Side-chain requirements of a minibinder against a deazaflavin-dependent oxidoreductase

The surface covered by the binder spans several strands of the target, together with neighbouring loops and helices. The target is a bacterial deazaflavin-dependent oxidoreductase of the nitroreductase family, and the 74-residue minibinder meets it with its first helix, its third helix and an intervening loop. All structures and binding effects described here are computed predictions, and none is a measurement.

Target sequence: MAFPGWLARFNRRAIGLVARRFAGRLPPLAIVVHRGRRTGVEYATPVMAFATTDGYAIALTYGPDADWVQNVLVAGGCGLIRGGRWSETADARLVGVATAIGLLPPIVRPMTRANGVREVQVVDRAAGRPSGGERSSGDH

Starting binder sequence: MSEEELAEYLEGYRLVKKAVQEIAFRELRELKKRGVKPLPPSKKMREDGIGPEETAKIQASNIAKNMHIYLLSQ

Co-folded model of the target and the binder:
């Protein structure tokens, strides 16, 4: 179906407005900061991280065996820079795509399936806990 | 798809790809100042002579395709 000319121009304008919003920020683009299991060295890996109620979901385009994925699982979480904001995350887990697909925005779901994603890295926001965190996590 | 629609799609993709690369590289540069390294190239990439900087570009380009589709759907 052909678009009316004003609608096509409107779509270009909308793309331009979205592009300008990245004055340093373009969620869901994120950087995962994770620690090597053997080296102890911190690494940075770009991903797309989608916000969920309790944290973030990252579709694993390259599968669960990638080093960053395993590093995050072993540590139980990662640092995450998304939209220019740092978050600490916890409770890292792999969830099969059939179970996790509902955590992704509806518009992303066909793309996730077309990319052949089988598993999703799910993490919870640790920052939703008190910033003084030492009261609850350090007792036992 | 018309020629105009294809041209709009490709220009939108170009803008998103540039933005993804710029943001990712900026964040990686700031993290490097703190001792955080970009993920090293895979064994395959190293065999092809691809270093850490080109690896980061490839990672960002792979994200850009999916990011473009996501942003168009907003």
């Amino acid at each position: 179906m052909a678009f009316p000319g004003w609608l096509a121009r409107f779509n270009r304008r909308a793309i331009g407005l979205v592009a300008r919003r990245f004055a340093g920020r373009l969620p869901p683009l994120a950087i995962v900061v994770h620690r090597g299991r053997r080296t102890g060295v911190e690494y940075a890996t770009p991903v797309m991280a989608f916000a969920t109620t309790d944290g973030y979901a990252i579709a694993l385009t390259y599968g669960p065996d990638a080093d960053w994925v395993q590093n995050v699982l072993v540590a139980g979480g990662c640092g995450l820079i998304r939209g220019g904001r740092w978050s600490e995350t916890a409770d890292a887990r792999l969830v099969g795509v059939a179970t996790a697909i509902g955590l992704l925005p509806p518009i992303v779901r066909p793309m996730t399936r077309a990319n052949g994603v089988r598993e999703v890295q799910v993490v919870d926001r640790a920052a939703g806990r008190p910033s003084g965190g030492e009261r609850s996590s350090g007792d036992h | 798809m018309s020629e105009e629609e294809l041209a709009e799609y490709l220009e939108g993709y170009r803008l998103v790809k540039k933005a993804v690369q710029e943001i990712a590289f900026r964040e990686l540069r700031e993290l490097k100042k703190r001792g955080v390294k970009p993920l090293p190239p895979s064994k395959k990439m190293r065999e092809d002579g691809i270093g850490p900087e080109e690896t980061a570009k490839i990672q960002a380009s792979n994200i850009a395709k999916n990011m473009h589709i996501y942003l168009l759907s907003q």

Each candidate is made from, and compared with, the best design so far, called the template.

1. The first candidate, K17E, S42L, Q59E and L72A, is a large predicted regression from the starting design. No reliable binding pose emerges. In the template, binder Gln59 rests on target Pro46 and binder Leu72 on target Ile15, while the other two positions make no stable contact. Shortening the leucine may remove useful hydrophobic packing, but its effect cannot be separated from the rest. The template is kept.

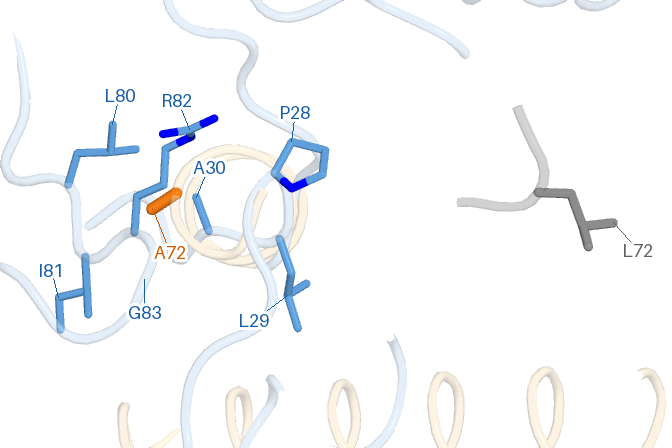
L72A, overlaid on the template's pose near target Pro28, Leu29 and Ile81, with the old side chain gray, the new one orange and target residues blue. Throughout, dashed lines are the polar contacts of just the one model drawn; the text goes by what most predictions agree on, which may be fewer bonds.

2. Once L39H is introduced, the predicted interaction strengthens. Leu39, in the binder's loop, lies against target Tyr43 and forms a backbone hydrogen bond with target Ala44. Histidine keeps that bond, adds another to target Thr45, and packs against target Thr45 and Trp68 instead of Tyr43. A ring that can both pack and hydrogen-bond probably suits this partly polar site. Although binder Arg26 loses its packing on target Gly24, the candidate becomes the template.

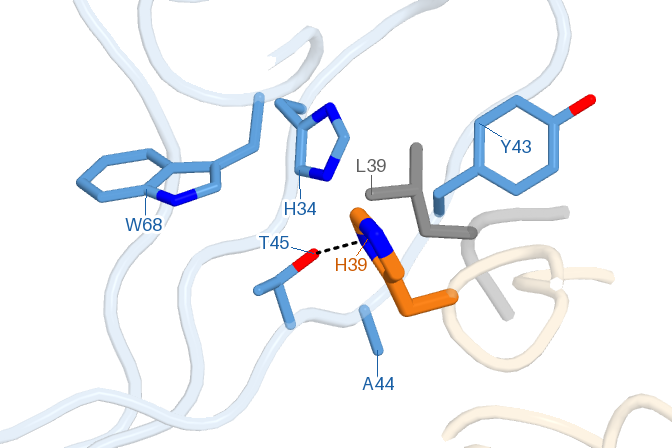
L39H beside target His34, Tyr43, Ala44, Thr45 and Trp68.

3. Consider V36R with S73M, which together greatly worsen predicted binding. The binder can no longer be placed with confidence. In the template, loop residue Val36 nestles among target Val33, Glu42, Tyr43 and Ala44, and Ser73 of the third helix meets target Ile107. A long, charged arginine may fit poorly in the valine's niche, although the methionine could also contribute. Neither substitution is retained.

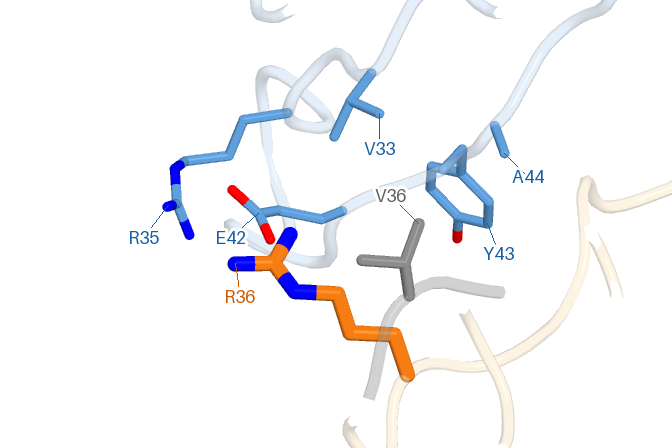
V36R, overlaid on the template's pose among target Val33, Arg35, Glu42, Tyr43 and Ala44.

4. For M67Y with Y70F, the prediction is much weaker binding than the template's. Both lie in the binder's third helix. Tyr67 gains packing and a hydrogen bond to the backbone of target Pro27 but gives up methionine's contact with target Leu29. Phe70 exchanges target Phe50 for Ile107, and binder Asn66 loses its hydrogen bond to target Asn115. The original pair may match this hydrophobic patch more closely in shape, and it stays.

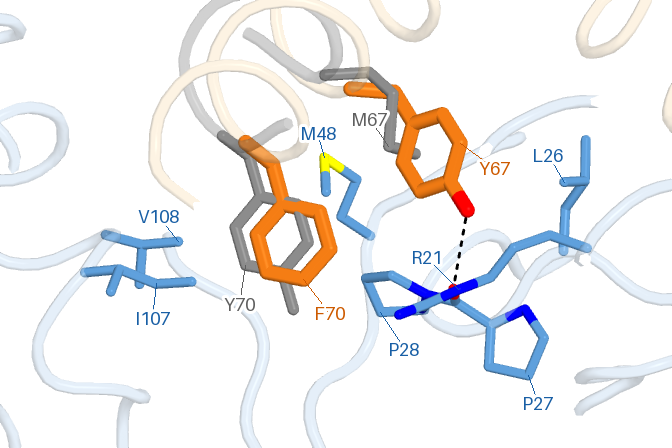
M67Y and Y70F with target Leu26, Pro27, Pro28, Met48, Ile107 and Val108.

5. The candidate carrying T55Y and Q74M is a predicted improvement on the template. Position 55, in the binder's third helix, makes no lasting target contact with either side chain, and terminal position 74 only grazes target Ile107 before and after. Elsewhere, binder Glu8, Arg26 and His68 gain packing on target Arg9, Gly24 and Ile15, respectively. The substituted residues' own contacts do not explain the gain. Both substitutions are carried forward.

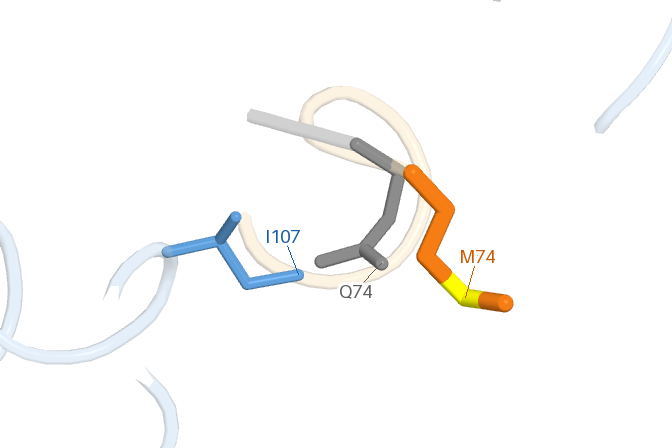
Q74M next to target Ile107.

6. Once L31Y is introduced, the modelled interaction weakens sharply, and no dependable pose remains. Leu31, in the binder's first helix, sits against Val33 and Ile81 on the target's strands. This substitution stands alone, so the loss can be assigned to it. The larger, hydroxyl-bearing ring presumably fits this aliphatic surface less well than leucine, which is retained.

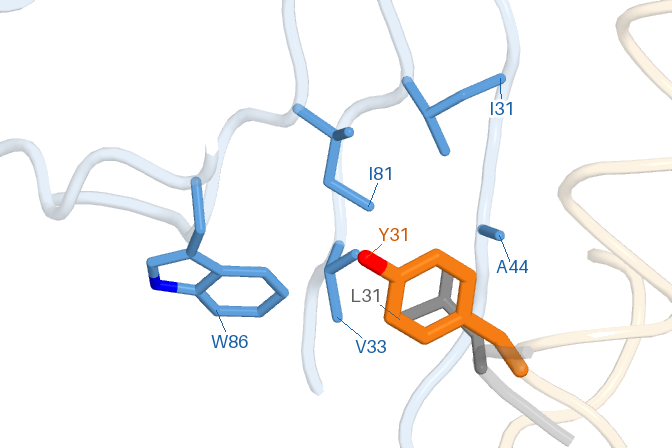
L31Y with target Ile31, Val33, Ala44, Ile81 and Trp86.

7. Consider L71F with M74Q, a pair predicted to worsen binding. In the binder's third helix, Leu71 contacts target Ile15, whereas Phe71 contacts target Leu26. Binder residue 74 still only brushes target Ile107. Among other losses, binder Ile23 parts from target Arg25 and binder Met67 from target Pro28. The bulkier ring may disturb neighbouring packing, though its effect is not isolated. The template stands.

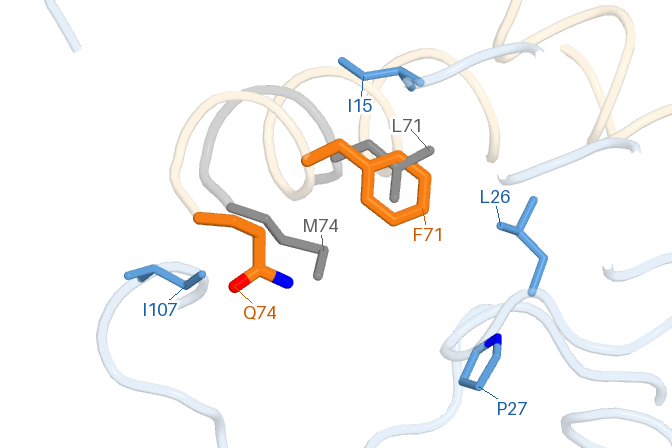
L71F and M74Q with target Ile15, Leu26, Pro27 and Ile107.

8. For Y9F, L15A, E53K and L71F, computed binding is weakened relative to the template. In the binder's first helix, position 9 loses contact with target Arg12 and position 15 with target Gly16. Binder position 53 has no stable contact with either charge, and Phe71 again trades target Ile15 for Leu26. This repetition casts suspicion on phenylalanine, but a looser first helix is also a plausible cause. None is adopted.

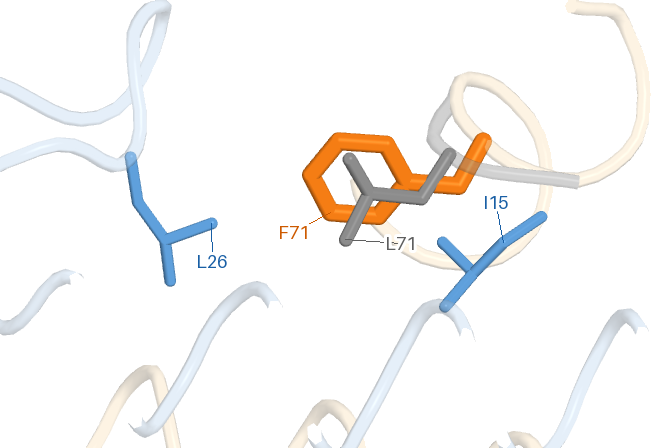
L71F with target Ile15 and Leu26.

9. The pairing of K37R and P40A is a predicted regression from the template. In the binder's loop, Arg37 preserves lysine's packing on target Val41 and Tyr43 and its backbone hydrogen bonds with target Glu42 and Ala44. Ala40, however, scarcely reaches the Tyr43 ring on which proline rests, and binder Glu8 loses target Arg9 and Arg12. Proline's packing and rigidity may be what is missed. The template is unchanged.

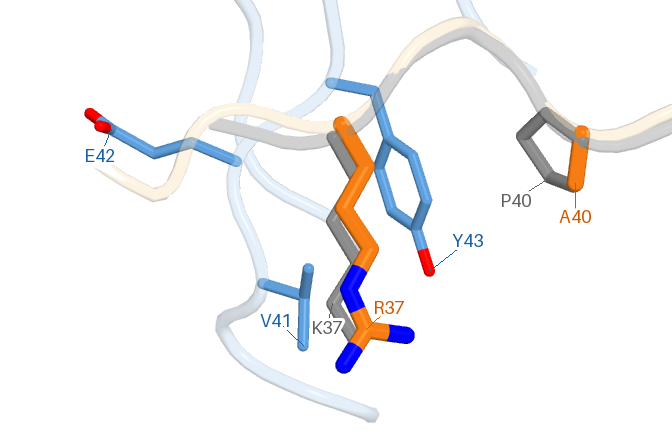
K37R and P40A beside target Val41, Glu42 and Tyr43.

10. Once E5M, Y9R, G35A and Y70A are introduced, the predicted interaction weakens severely, leaving no trustworthy pose. In the template, binder Glu5 and Tyr9 engage target Arg12, binder Gly35 skims target Glu42, and binder Tyr70 covers target Pro28, Phe50, Ile107 and Val108. Removing the Tyr70 ring would vacate a hydrophobic patch, while binder Arg9 could repel target Arg12. Neither explanation is tested alone, and the candidate is discarded.

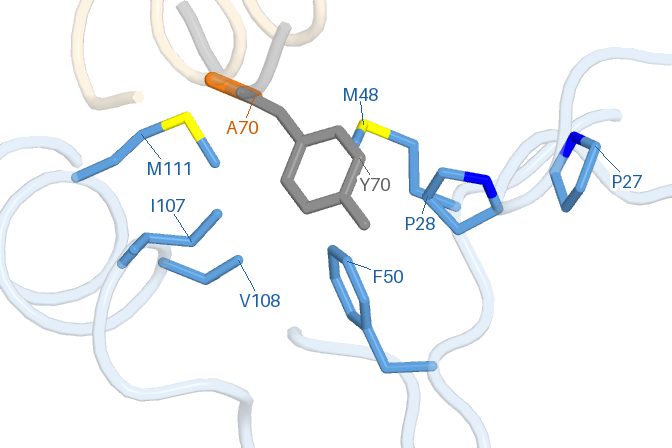
Y70A, overlaid on the template's pose near target Pro28, Met48, Phe50, Ile107 and Val108.

11. Consider E4R, which leaves predicted binding about the same. Position 4, early in the binder's first helix, makes only glancing contact with target Arg9 as either residue. Binder Glu8 loses a backbone hydrogen bond to target Arg12, and binder His68 leaves target Ile15, without evident cost. Tolerance of a charge reversal suggests that this peripheral position contributes little. The template keeps Glu4.

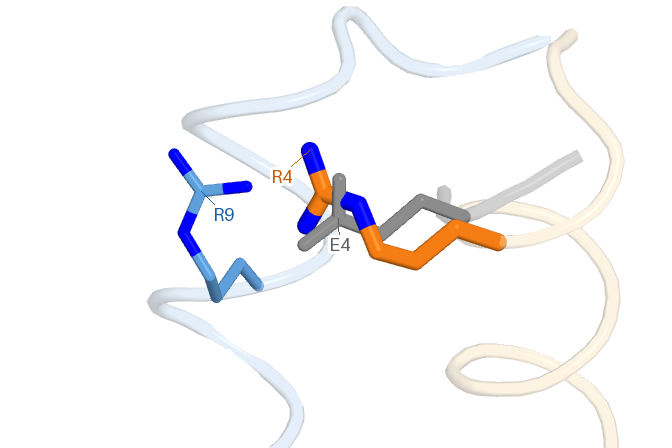
E4R next to target Arg9.

12. For V16A, the prediction is greatly weakened binding. Val16 of the binder's first helix hardly touches target Ile15, and alanine makes no steady contact, so the direct loss does not explain the size of the effect. Elsewhere, binder Glu8 moves from target Arg9 and Arg12 to Leu7, and binder Leu15 and Leu72 pick up target Val18 and Phe10, respectively. Valine may therefore support the seating of the helices. It is retained.

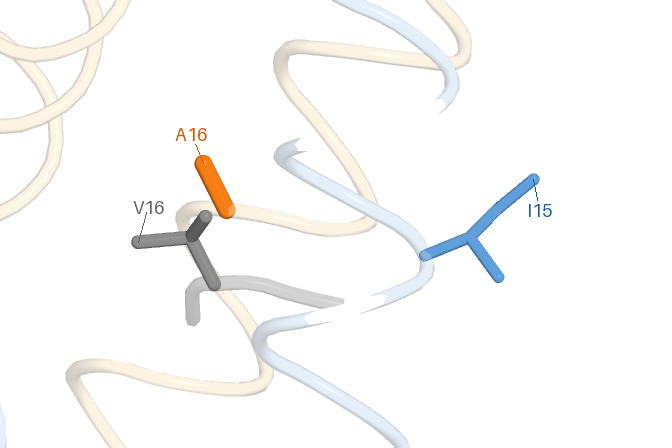
V16A next to target Ile15.

13. The combination of A19G, E27S, K37E and I69M is a large predicted regression. Binder Gly19 loses light contacts with target Ala19 and Leu26, Ser27 keeps target Ile31 but loses Ile81, and Met69 only grazes target Met111, against which isoleucine packs. Binder Glu37 preserves the backbone hydrogen bonds but loses target Val41. Packing thus thins in both helices and the loop, and glycine may also destabilise the first helix. The template remains.

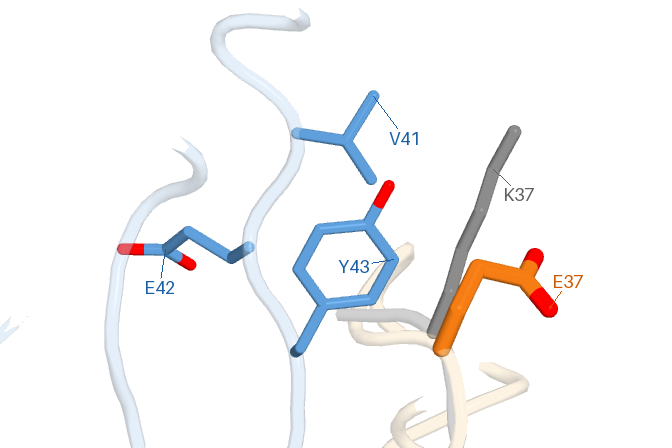
K37E beside target Val41, Glu42 and Tyr43.

14. Once A7E, K37I, A60L and M74Q are introduced, the predicted interaction strengthens. Leu60, in the binder's third helix, reaches target Pro46, where alanine makes no stable contact. Binder Ile37 keeps lysine's packing and backbone hydrogen bonds, and its branched side chain may favor the extended shape needed beside the target's strand. Binder Glu7 and Gln74 make no steady contact, while His39 gains target His34 and Tyr43 and Glu27 loses target Ile31. No single substitution can be credited, and all four enter the template.

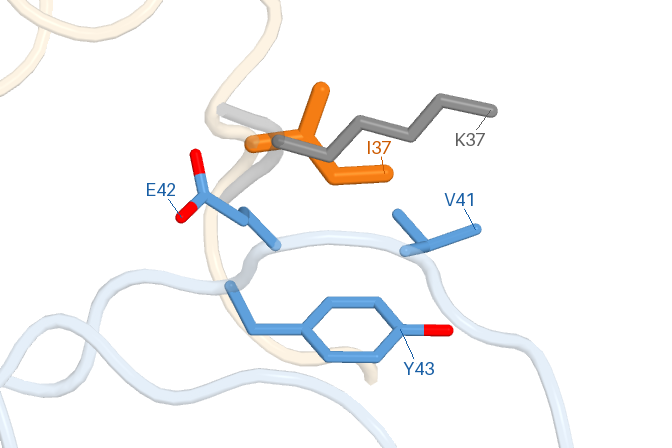
K37I beside target Val41, Glu42 and Tyr43.

15. Consider V20A with L31E, which greatly worsen predicted binding. In the binder's first helix, Ala20 only brushes target Leu26 and Leu29, whereas valine packs against Leu29. Binder Glu31 still meets target Val33 and Ile81 and adds a salt bridge to target Arg135, but binder Val36 loses target Val33. The bridge apparently cannot offset thinner packing and a charge placed against hydrophobic side chains. Both substitutions are dropped.

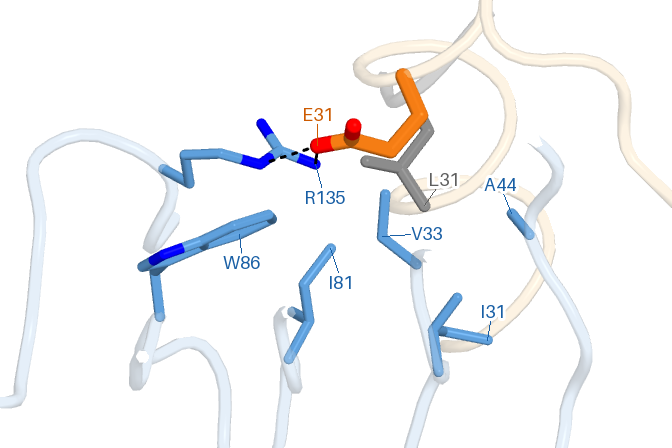
L31E with target Ile31, Val33, Ile81, Trp86 and Arg135.

16. For E8Y with L71R, computed binding is far weaker than the template's. Binder Glu8 lies against target Arg9 and Arg12, and binder Leu71 against target Leu26, but neither replacement holds a stable contact. Binder Tyr70 also loses target Pro28 and Phe50, despite packing gained elsewhere on target Leu29 and Ile31. Lost charge complementarity, a new charge beside a hydrophobic patch, or both may be responsible. The template is kept.

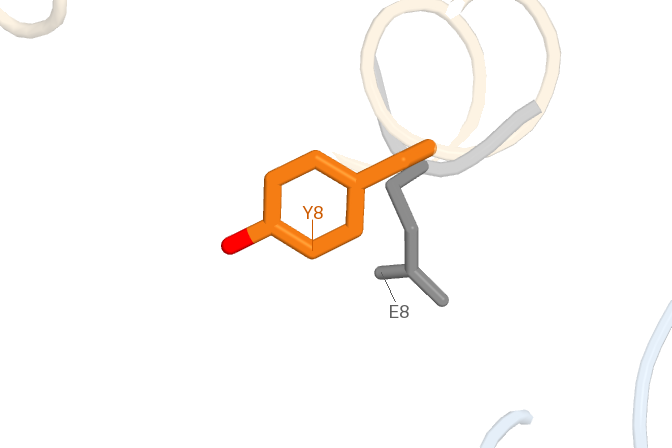
E8Y, with the previous binder overlaid on the new pose and no target residue near enough to draw.

The best design overall is candidate 14, which differs from the start by A7E, K37I, L39H, T55Y and A60L. Its interface is confidently modelled, and its predicted binding is far better than that of the starting design.

Final binder sequence: MSEEELEEYLEGYRLVKKAVQEIAFRELRELKKRGVIPHPPSKKMREDGIGPEEYAKIQLSNIAKNMHIYLLSQ

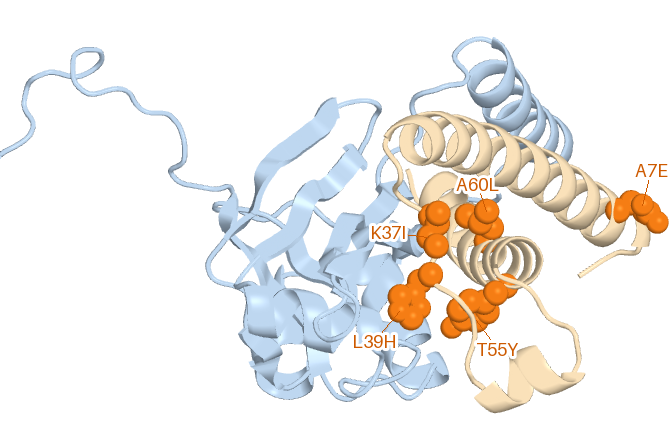
The final complex, with the target pale blue, the binder pale orange and side chains that differ from the start as orange spheres.

The predictions favor a binder loop whose backbone pairs with target Glu42 and Ala44, with compact Val36, branched Ile37 and Pro40 gathered around target Tyr43. At binder position 39 they favor the polar ring of histidine, the only gain traced to a single substitution. In the first helix they favor aliphatic side chains: Val20 and Ile23 against target Leu29, Leu31 against target Val33 and Ile81, and Val16 in an apparently supporting role. Acidic binder Glu8 complements target Arg9 and Arg12.

In the third helix, the favored arrangement is hydrophobic, with Leu60 and Ile63 on target Pro46, flexible Met67 and Leu71 on target Leu26, and aromatic Tyr70 on target Pro28 and Phe50, although the evidence here comes from contacts and grouped substitutions. The predictions disfavor tyrosine at binder position 31 and alanine at 16. Less directly, they also count against charges at 31, 36 or 71, aromatic rings at 67 or 71, and truncation at 20, 40 or 70.